Candidate nanobodies against subunit H of archaeal RNA polymerase

The surface that the binder covers is a compact patch of the target, where a strand rich in basic residues runs beside flanking loops, a short acidic helical stretch and a hydrophobic segment. It belongs to DNA-directed RNA polymerase subunit H from Archaea, a small subunit of the transcription machinery. Every structure and every binding effect described here is computed, so each should be read as a prediction and not as a measurement.

Target, subunit H: MMGHQWVPKHRLMKEDEVLALLAKYGIRKNQLPKMLDGDPMAMLVGAKPGDVIEITRVRETSGENKYYRVVVRSLME

Starting design, a nanobody: EVQLLESGGGLVQAGDSLRLSCAASGRTSGILNVGWFRQAPGKEREFVAAIRWSDGSSYYADSVKGRFTISRDNAKNTVYLQMNSLKPEDTAIYYCAAYVLDSGSGGGNRGGELYWGQGTQVTVSS

Predicted complex (target, then binder):
């Protein structure tokens, strides 16, 4: 495909979706990988500390994969 | 949903100016923020600038501060990136991105989705 660019999709999750995710995996929110609230993607989507961002990557061999990050406050940024 | 169409890219010489446009259509009432990103061959996507839809607050990457200006036209649902004093290092595909709240997001239930345009090529020759 001419001009193909892989760009992962970022989505700010609704509160009830976050609760369902945590229940499904049996984890707490603070066990998710982190993203700083000063990260440009967090700023673009308007995420605040405590919000969870769903990142979707599509790979030709493995299909669609979803990753989750909890936004945390930057100390000095 | 929301569709984004970038335009205004082209081939220019160092020191020239260029204005990119990002026209939004569809359910534009849900747009919260709009931003510009760029990607040069062999490099990762780089943040350029973003603007809050509601009040026009803007912010910029350090590499473009003072040279680029993001703005919006409420009546046209369009965001602009005015690029002045262009350098060969600014050569990239420029992408518009819009963060849009989900249509059922009444009350305190927050959620939304990021939409991307197809990109427009900017090439700055020395």
């Amino acid at each position: 495909m001419m001009g193909h660019q892989w760009v992962p999709k970022h989505r700010l999750m609704k509160e009830d979706e976050v609760l369902a995710l945590l229940a499904k995996y049996g984890i707490r929110k603070n066990q998710l990988p982190k993203m700083l609230d000063g990260d440009p993607m967090a700023m673009l989507v308007g995420a605040k500390p405590g919000d969870v961002i769903e990142i979707t990557r599509v790979r030709e061999t493995s299909g669609e994969n979803k990753y989750y990050r909890v936004v945390v406050r930057s100390l000095m940024e | 949903e929301v569709q984004l169409l970038e335009s205004g890219g082209g081939l220019v010489q160092a020191g020239d100016s260029l204005r990119l446009s990002c026209a939004a259509s569809g359910r534009t009432s849900g747009i919260l923020n709009v931003g510009w990103f760029r990607q040069a061959p062999g490099k990762e996507r780089e943040f350029v600038a973003a603007i809050r839809w509601s009040d026009g607050s803007s912010y910029y990457a350090d590499s473009v501060k003072g040279r680029f200006t993001i703005s919006r036209d409420n009546a046209k649902n369009t965001v602009y990136l005015q690029m002045n004093s262009l350098k060969p290092e600014d050569t990239a595909i420029y992408y518009c991105a819009a963060y849009v709240l989900d249509s059922g997001s009444g009350g305190g239930n927050r959620g939304g989705e990021l939409y991307w345009g197809q990109g427009t090529q900017v090439t700055v020759s020395s």

Residues are numbered sequentially along each chain. The model gives no trustworthy pose for the starting design, so what its side chains touch is unknown. It serves as the first working design.

The first candidate carries p.Tyr59Asn + p.Asp102Asn + p.Ser105Asp, one change in the second CDR loop and two in the third. The contacts of the old residues are unresolved. The combination is predicted to bind worse, and the working design stays as it is. The new pose is equally uncertain. One possible reason is the loss of an aromatic ring and of a negative charge that could suit a basic surface, though the three effects cannot be separated.

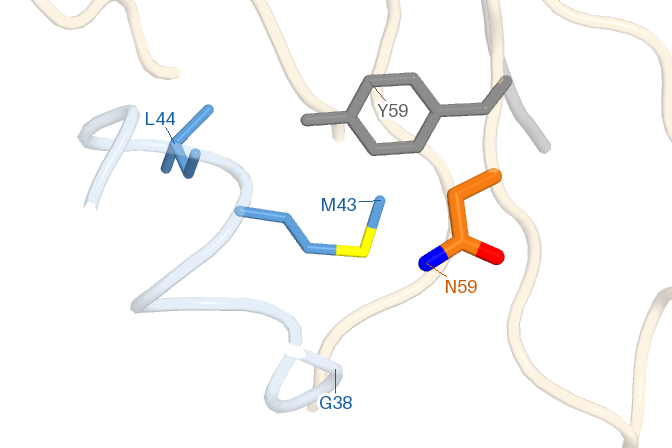
Close-up of p.Tyr59Asn near target residues Gly38, Met43 and Leu44, with the old side chain gray, the new one orange and the target blue. These views use one predicted model apiece and draw its polar contacts as dashes; the text counts only contacts that most of the models share.

The next candidate, p.Asn33Ile, alters the first CDR loop, where the contacts of the binder's Asn33 are also unknown. The mutation is predicted to be damaging and is not kept. No reliable contacts appear for Ile33. Isoleucine cannot form the side-chain hydrogen bonds that asparagine can, which may be the cost.

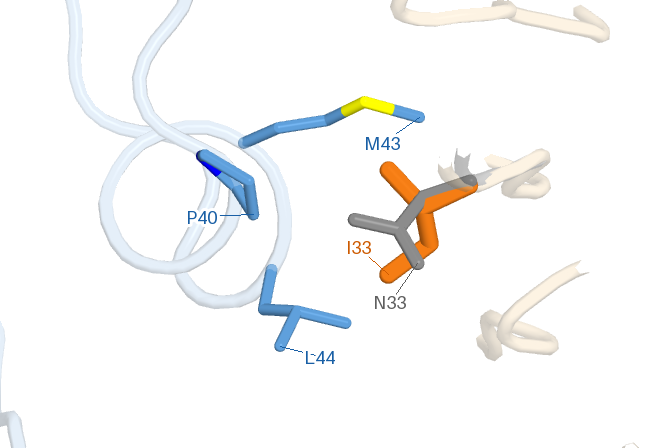
Close-up of p.Asn33Ile near target residues Pro40, Met43 and Leu44, with the old binder laid onto the new pose.

Three positions of the third CDR loop change together in p.Gly108Arg + p.Gly111Arg + p.Leu114Tyr, again from residues with unresolved contacts. This candidate is predicted to bind worse, so the working design is retained. The pose remains unclear. Two added positive charges probably sit poorly against a target rich in lysine and arginine, but the tyrosine could contribute too.

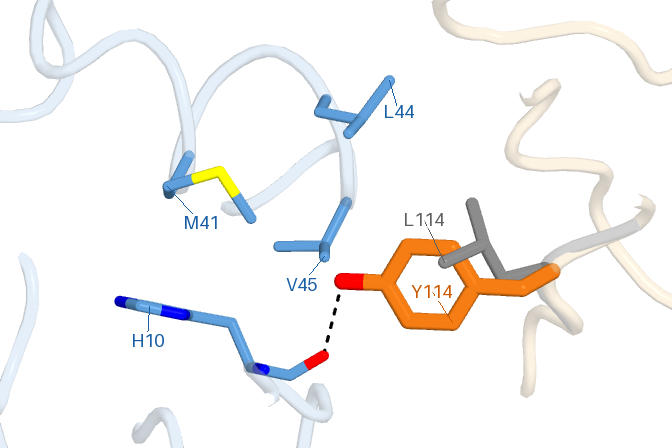
Close-up of p.Leu114Tyr near target residues His10, Met41, Leu44 and Val45, with the old binder laid onto the new pose.

Position 33 changes alone in p.Asn33Ala, with no contacts known beforehand. The prediction is again worse binding, and Asn33 stays. Nothing dependable can be read around Ala33. Alanine is small and lacks the polar amide, so a lost polar interaction is a reasonable guess.

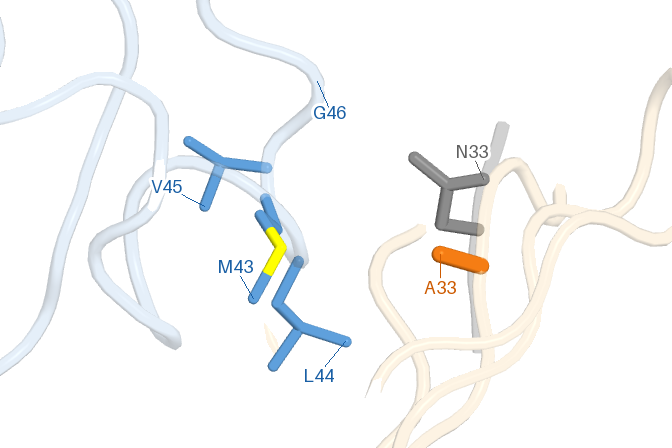
Close-up of p.Asn33Ala near target residues Met43, Leu44, Val45 and Gly46.

The candidate p.Asn33Phe + p.Tyr99His + p.Asp102Thr spans the first and third CDR loops, and the contacts of all three old residues are unknown. Together the mutations are predicted to be damaging, and none is carried forward. The new contacts are also unresolved. Replacing a polar side chain with a large aromatic one and removing a negative charge may both matter, but no single change can be blamed.

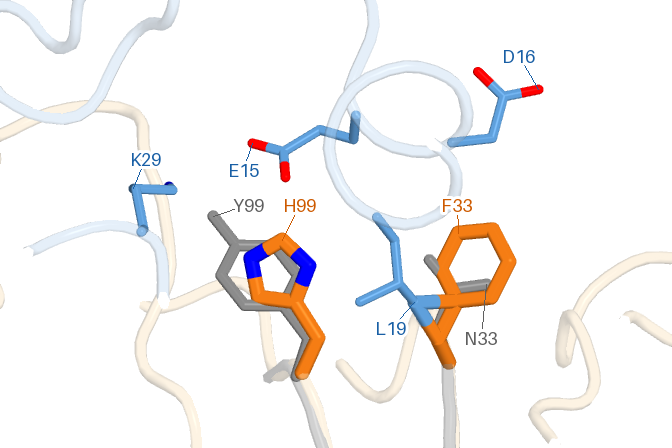
Close-up of p.Asn33Phe and p.Tyr99His near target residues Glu15, Asp16, Leu19 and Lys29, with the old binder laid onto the new pose.

Another triple, p.Asn33Met + p.Tyr99Leu + p.Asn109Thr, starts from the same uncertain contacts. Worse binding is predicted, and the working design does not change. The pose gives no firm contacts for the new residues. Two amide side chains disappear here, a plausible loss of polar interactions, although the share of each mutation is unknown.

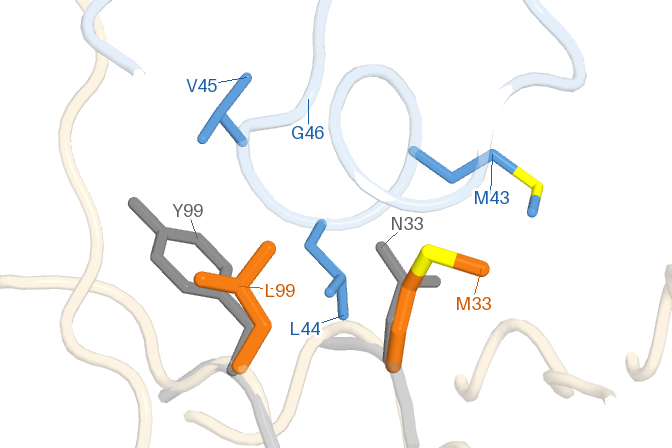
Close-up of p.Asn33Met and p.Tyr99Leu near target residues Met43, Leu44, Val45 and Gly46, with the old binder laid onto the new pose.

In p.Asn33Asp, the neutral amide at position 33 becomes a carboxylate of similar size; what the asparagine touches is still unresolved. This mutation, too, is predicted to be damaging and is dropped. Asp33 has no dependable contacts. Since size barely changes, the new negative charge is the likeliest cause.

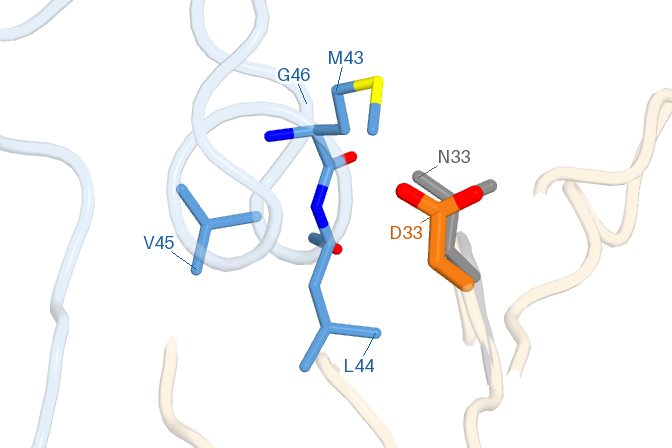
Close-up of p.Asn33Asp near target residues Met43, Leu44, Val45 and Gly46.

The candidate p.Gly111Ala makes a minimal addition in the third CDR loop, at a glycine with unknown contacts. It is predicted to be tolerated, with binding about the same, and the working design keeps its glycine. No contacts are resolved for Ala111. A single methyl group may simply be too small to disturb the loop.

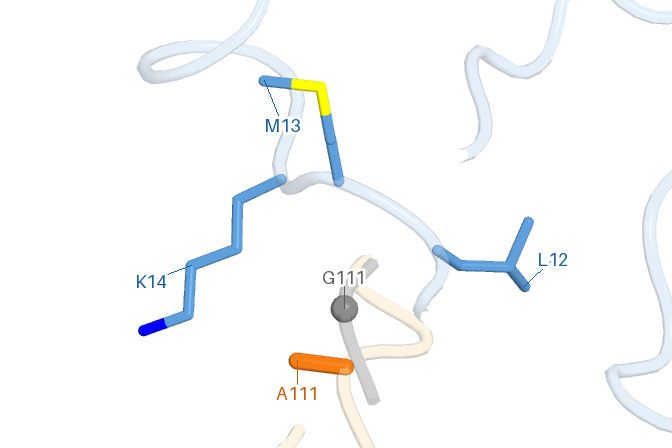
Close-up of p.Gly111Ala near target residues Leu12, Met13 and Lys14.

One position along, p.Gly112Thr replaces another glycine whose contacts are unknown. The predicted effect is damaging, and Gly112 is retained. The new pose is no clearer. Threonine is bulkier and restricts the backbone more than glycine does, which may hinder the loop.

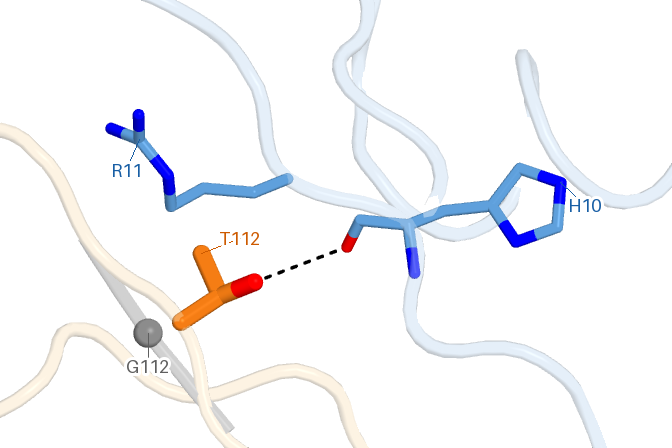
Close-up of p.Gly112Thr near target residues His10 and Arg11, with the old binder laid onto the new pose.

The same stretch changes in p.Asn109His + p.Gly111Asn + p.Gly112Ser, with all prior contacts unresolved. Binding is predicted to be worse, and the mutations are discarded. No reliable contacts emerge. Losing two flexible glycines could be responsible, but the histidine cannot be excluded.

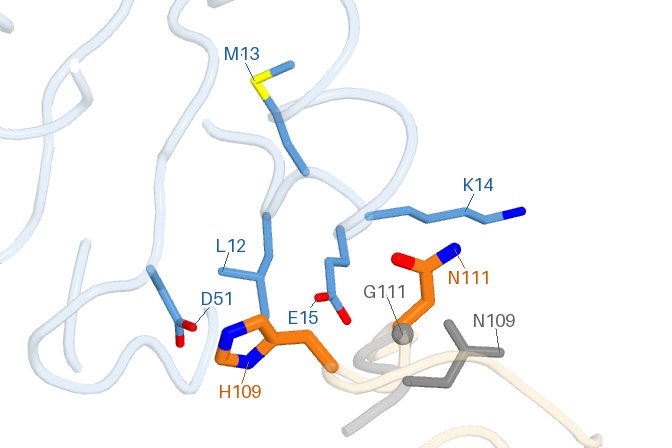
Close-up of p.Asn109His and p.Gly111Asn near target residues Leu12, Met13, Lys14, Glu15 and Asp51, with the old binder laid onto the new pose.

The candidate p.Tyr99Met exchanges an aromatic side chain in the third CDR loop for a flexible, nonpolar one; the contacts of Tyr99 are unknown. This mutation is predicted to be strongly advantageous, and it becomes part of the working design. Met99 now rests against the target's Leu12 and Val45 in a pose that can be read. A nonpolar side chain plausibly suits these two nonpolar neighbors.

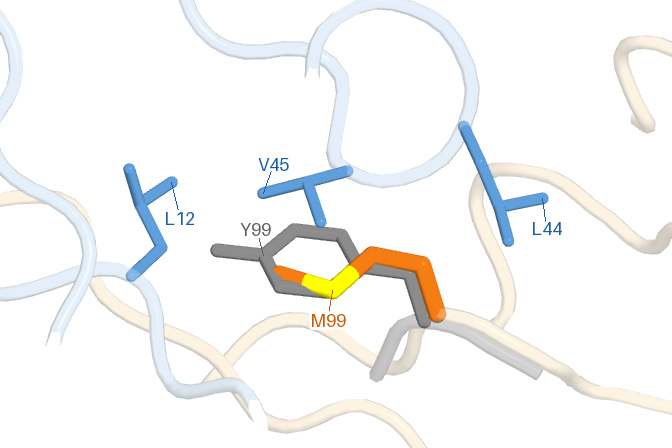
Close-up of p.Tyr99Met near target residues Leu12, Leu44 and Val45.

In p.Arg110Lys, one positive side chain replaces another. Arg110 makes only slight contact with the target's Leu12, Met13 and Lys14. The candidate is predicted to bind better, and Lys110 is carried forward. Lys110 merely grazes Lys14; elsewhere, the Tyr59 side chain gains a hydrogen bond to the backbone of Pro40, while Asn109 loses its packing on Lys14. These contacts do not clearly explain the gain, since the positive charge is kept.

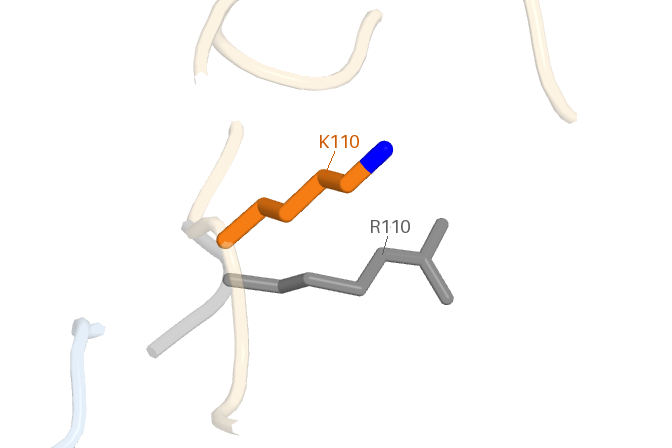
Close-up of p.Arg110Lys, where no target residue is close enough to be drawn.

The next candidate is p.Asn33Gln + p.Tyr59Ile + p.Ala97Leu. In the working design, the Asn33 side chain hydrogen-bonds to the backbone of Met43 and Leu44 and packs on Leu44. Tyr59 hydrogen-bonds to the backbone of Pro40 and Leu44 and packs on Pro40 and Met43, while Ala97 only brushes Leu44. The combination is predicted to be severely damaging and is rejected. The pose is no longer reliable. Isoleucine cannot replace tyrosine's hydrogen bonds, a likely but not isolated part of the loss.

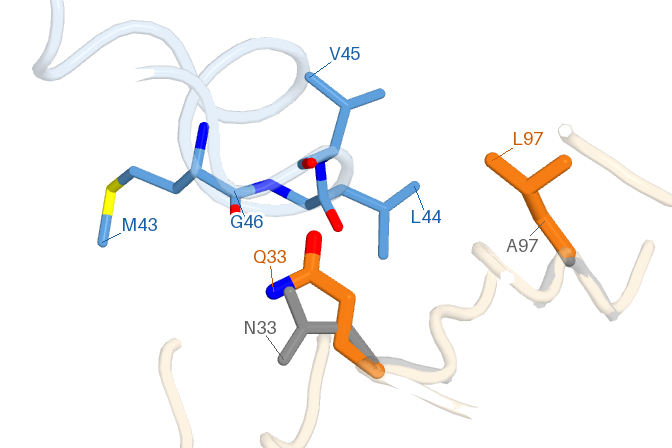
Close-up of p.Asn33Gln and p.Ala97Leu near target residues Met43, Leu44, Val45 and Gly46, with the variant laid onto the earlier design's pose.

Large aromatics enter with p.Asn33Tyr + p.Gly111Trp + p.Leu114Trp. Asn33 has the contacts just described, and Gly111 lightly meets Leu12, Met13 and Lys14. Leu114 shares a backbone-to-backbone hydrogen bond with His10 and packs on His10, Met41 and Leu44. Binding is predicted to be far worse, so the working design stands. No trustworthy contacts remain. The added bulk probably does not fit, though which residue matters most is unknown.

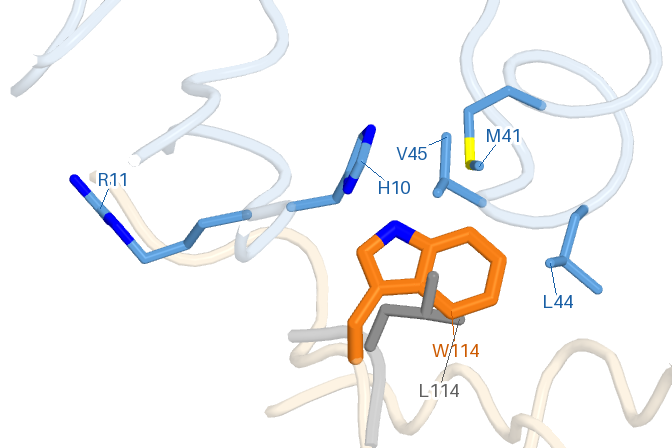
Close-up of p.Leu114Trp near target residues His10, Arg11, Met41, Leu44 and Val45, with the variant laid onto the earlier design's pose.

The candidate p.Asp102Glu lengthens an acidic side chain that packs on the target's Lys14. It is predicted to bind worse, and Asp102 remains. Glu102 still packs on Lys14 and even forms a salt bridge with it, so the contacts do not explain the result.

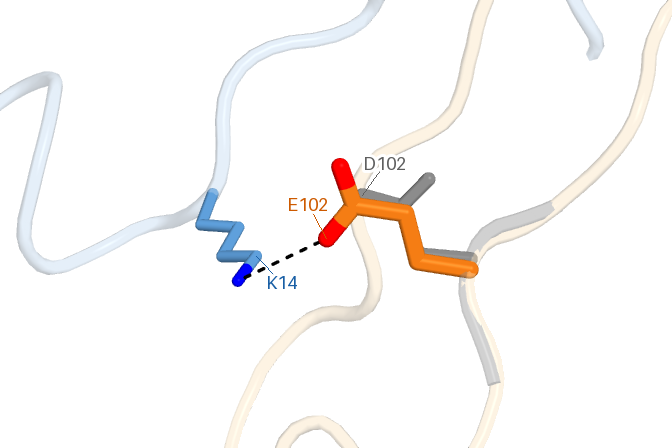
Close-up of p.Asp102Glu near target residue Lys14.

In p.Asn109Asp, a neutral side chain that lightly touches Met13, Lys14, Glu15 and Asp51 becomes negative. A strongly damaging effect is predicted, and Asn109 is kept. The pose becomes unreliable. Repulsion from the target's Glu15 and Asp51 is the likely reason.

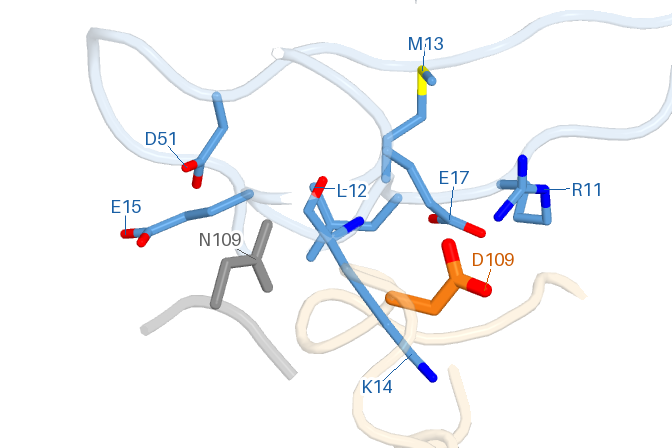
Close-up of p.Asn109Asp near target residues Arg11, Leu12, Met13, Lys14, Glu15, Glu17 and Asp51, with the variant laid onto the earlier design's pose.

With p.Asp102Leu, the acidic side chain packing on Lys14 becomes nonpolar. This candidate is predicted to bind far worse and is set aside. Leu102 has no dependable contacts. Losing a negative charge beside a lysine probably accounts for much of the harm.

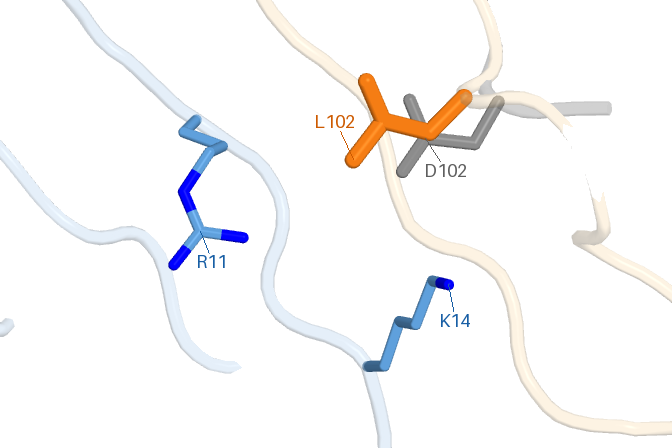
Close-up of p.Asp102Leu near target residues Arg11 and Lys14.

The mutation p.Gly108Asn affects a glycine that just grazes the target's Glu15. It is predicted to be tolerated, leaving binding about the same, and the working design is unchanged. Asn108 finds no steady contact, although neighboring Asn109 regains packing on Lys14. A side chain that makes no lasting contact would be expected to matter little.

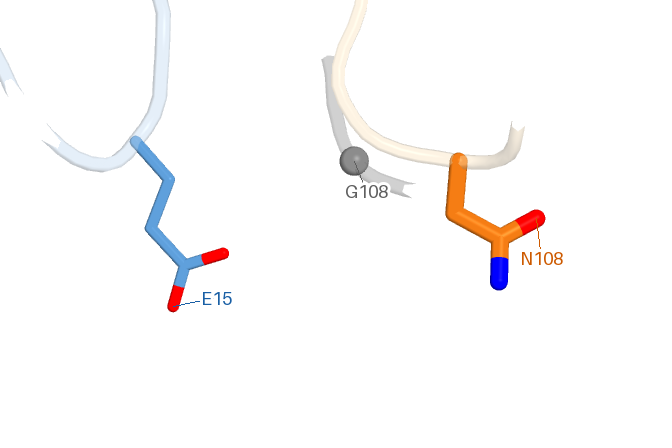
Close-up of p.Gly108Asn near target residue Glu15.

The candidate p.Met99Gly + p.Asp102Glu + p.Leu114Ile alters three positions in the third CDR loop. Met99 packs on Leu12 and Val45, Asp102 packs on Lys14, and Leu114 has the contacts given above. Together they are predicted to be advantageous, and all three enter the working design. The pose shifts: Gly99 only skims Leu44 and Val45, Glu102 pairs with Arg11 but lies near the like-charged Glu17, and Ile114 packs on Met41, Leu44 and Val45. Leu32 gains packing on Val45, Phe37 on Pro40, and the Ser103 backbone a hydrogen bond to Lys14, while Tyr59 loses its hydrogen bonds to the backbone of Pro40 and Leu44. The new nonpolar and charged pairings may outweigh that loss, but no single mutation can take the credit.

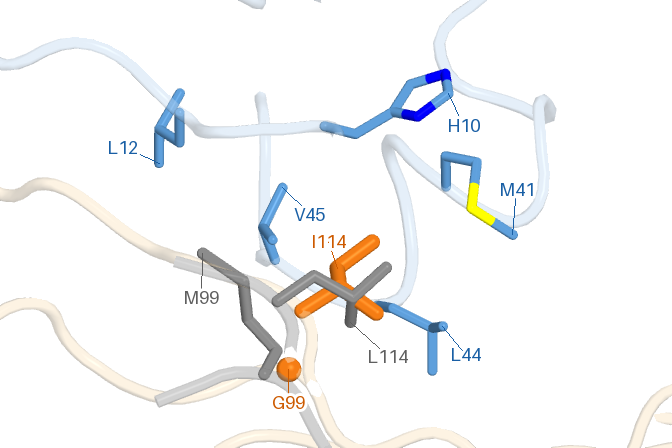
Close-up of p.Met99Gly and p.Leu114Ile near target residues His10, Leu12, Met41, Leu44 and Val45.

This last candidate is the best design overall. It differs from the start by Gly99, Glu102, Lys110 and Ile114, and is predicted to bind far better.

Final design: EVQLLESGGGLVQAGDSLRLSCAASGRTSGILNVGWFRQAPGKEREFVAAIRWSDGSSYYADSVKGRFTISRDNAKNTVYLQMNSLKPEDTAIYYCAAGVLESGSGGGNKGGEIYWGQGTQVTVSS

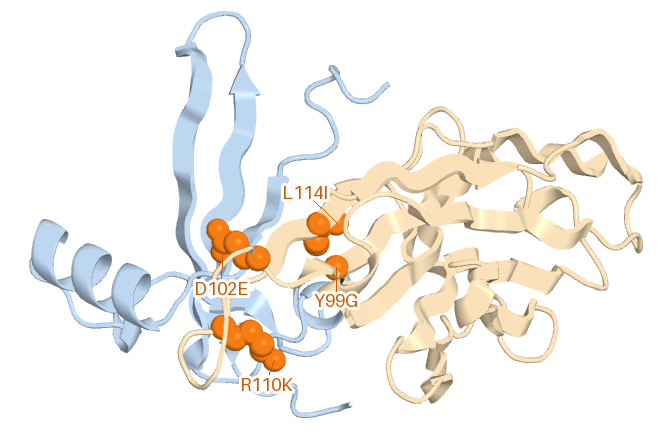
The whole final complex, with the target pale blue, the binder pale orange and the side chains that differ from the start shown as orange spheres.

What this target wants, according to the predictions, is a nonpolar core with well-placed polar and charged contacts around it. The target's Pro40, Met41, Met43, Leu44 and Val45 meet the binder's Leu32, Phe37, Phe47, Tyr59 and Ile114, while Arg45, Tyr95 and Trp116 cover Trp6, Val7 and Met41. At position 114, the predictions favor a compact aliphatic side chain; tyrosine and tryptophan appear only in losing combinations. Tyr59 also looks worth keeping, though its replacements were never tested alone.

Position 33 favors asparagine, whose side chain reaches the backbone of Met43 and Leu44. Isoleucine, alanine and aspartate each do worse alone, and the other replacements fail in combinations. Asn109 hydrogen-bonds to Asp16 and to the backbone of Glu15 and Asp16, and a negative charge there is best avoided.

Near Lys14 and Arg11, position 102 favors an acid. Glutamate does worse alone but belongs to the best combination, so the choice between acids depends on the pose. Glu113, paired with Lys9, also suits this basic strand but is untested. Position 99 depends on its surroundings as well: methionine helps alone, and glycine succeeds only as part of a group. Lysine is favored over arginine at 110 for reasons that remain unclear. Gly112 is best left small, whereas 108 and 111 each tolerate one modest change; bulky or charged replacements there appear only in losing combinations.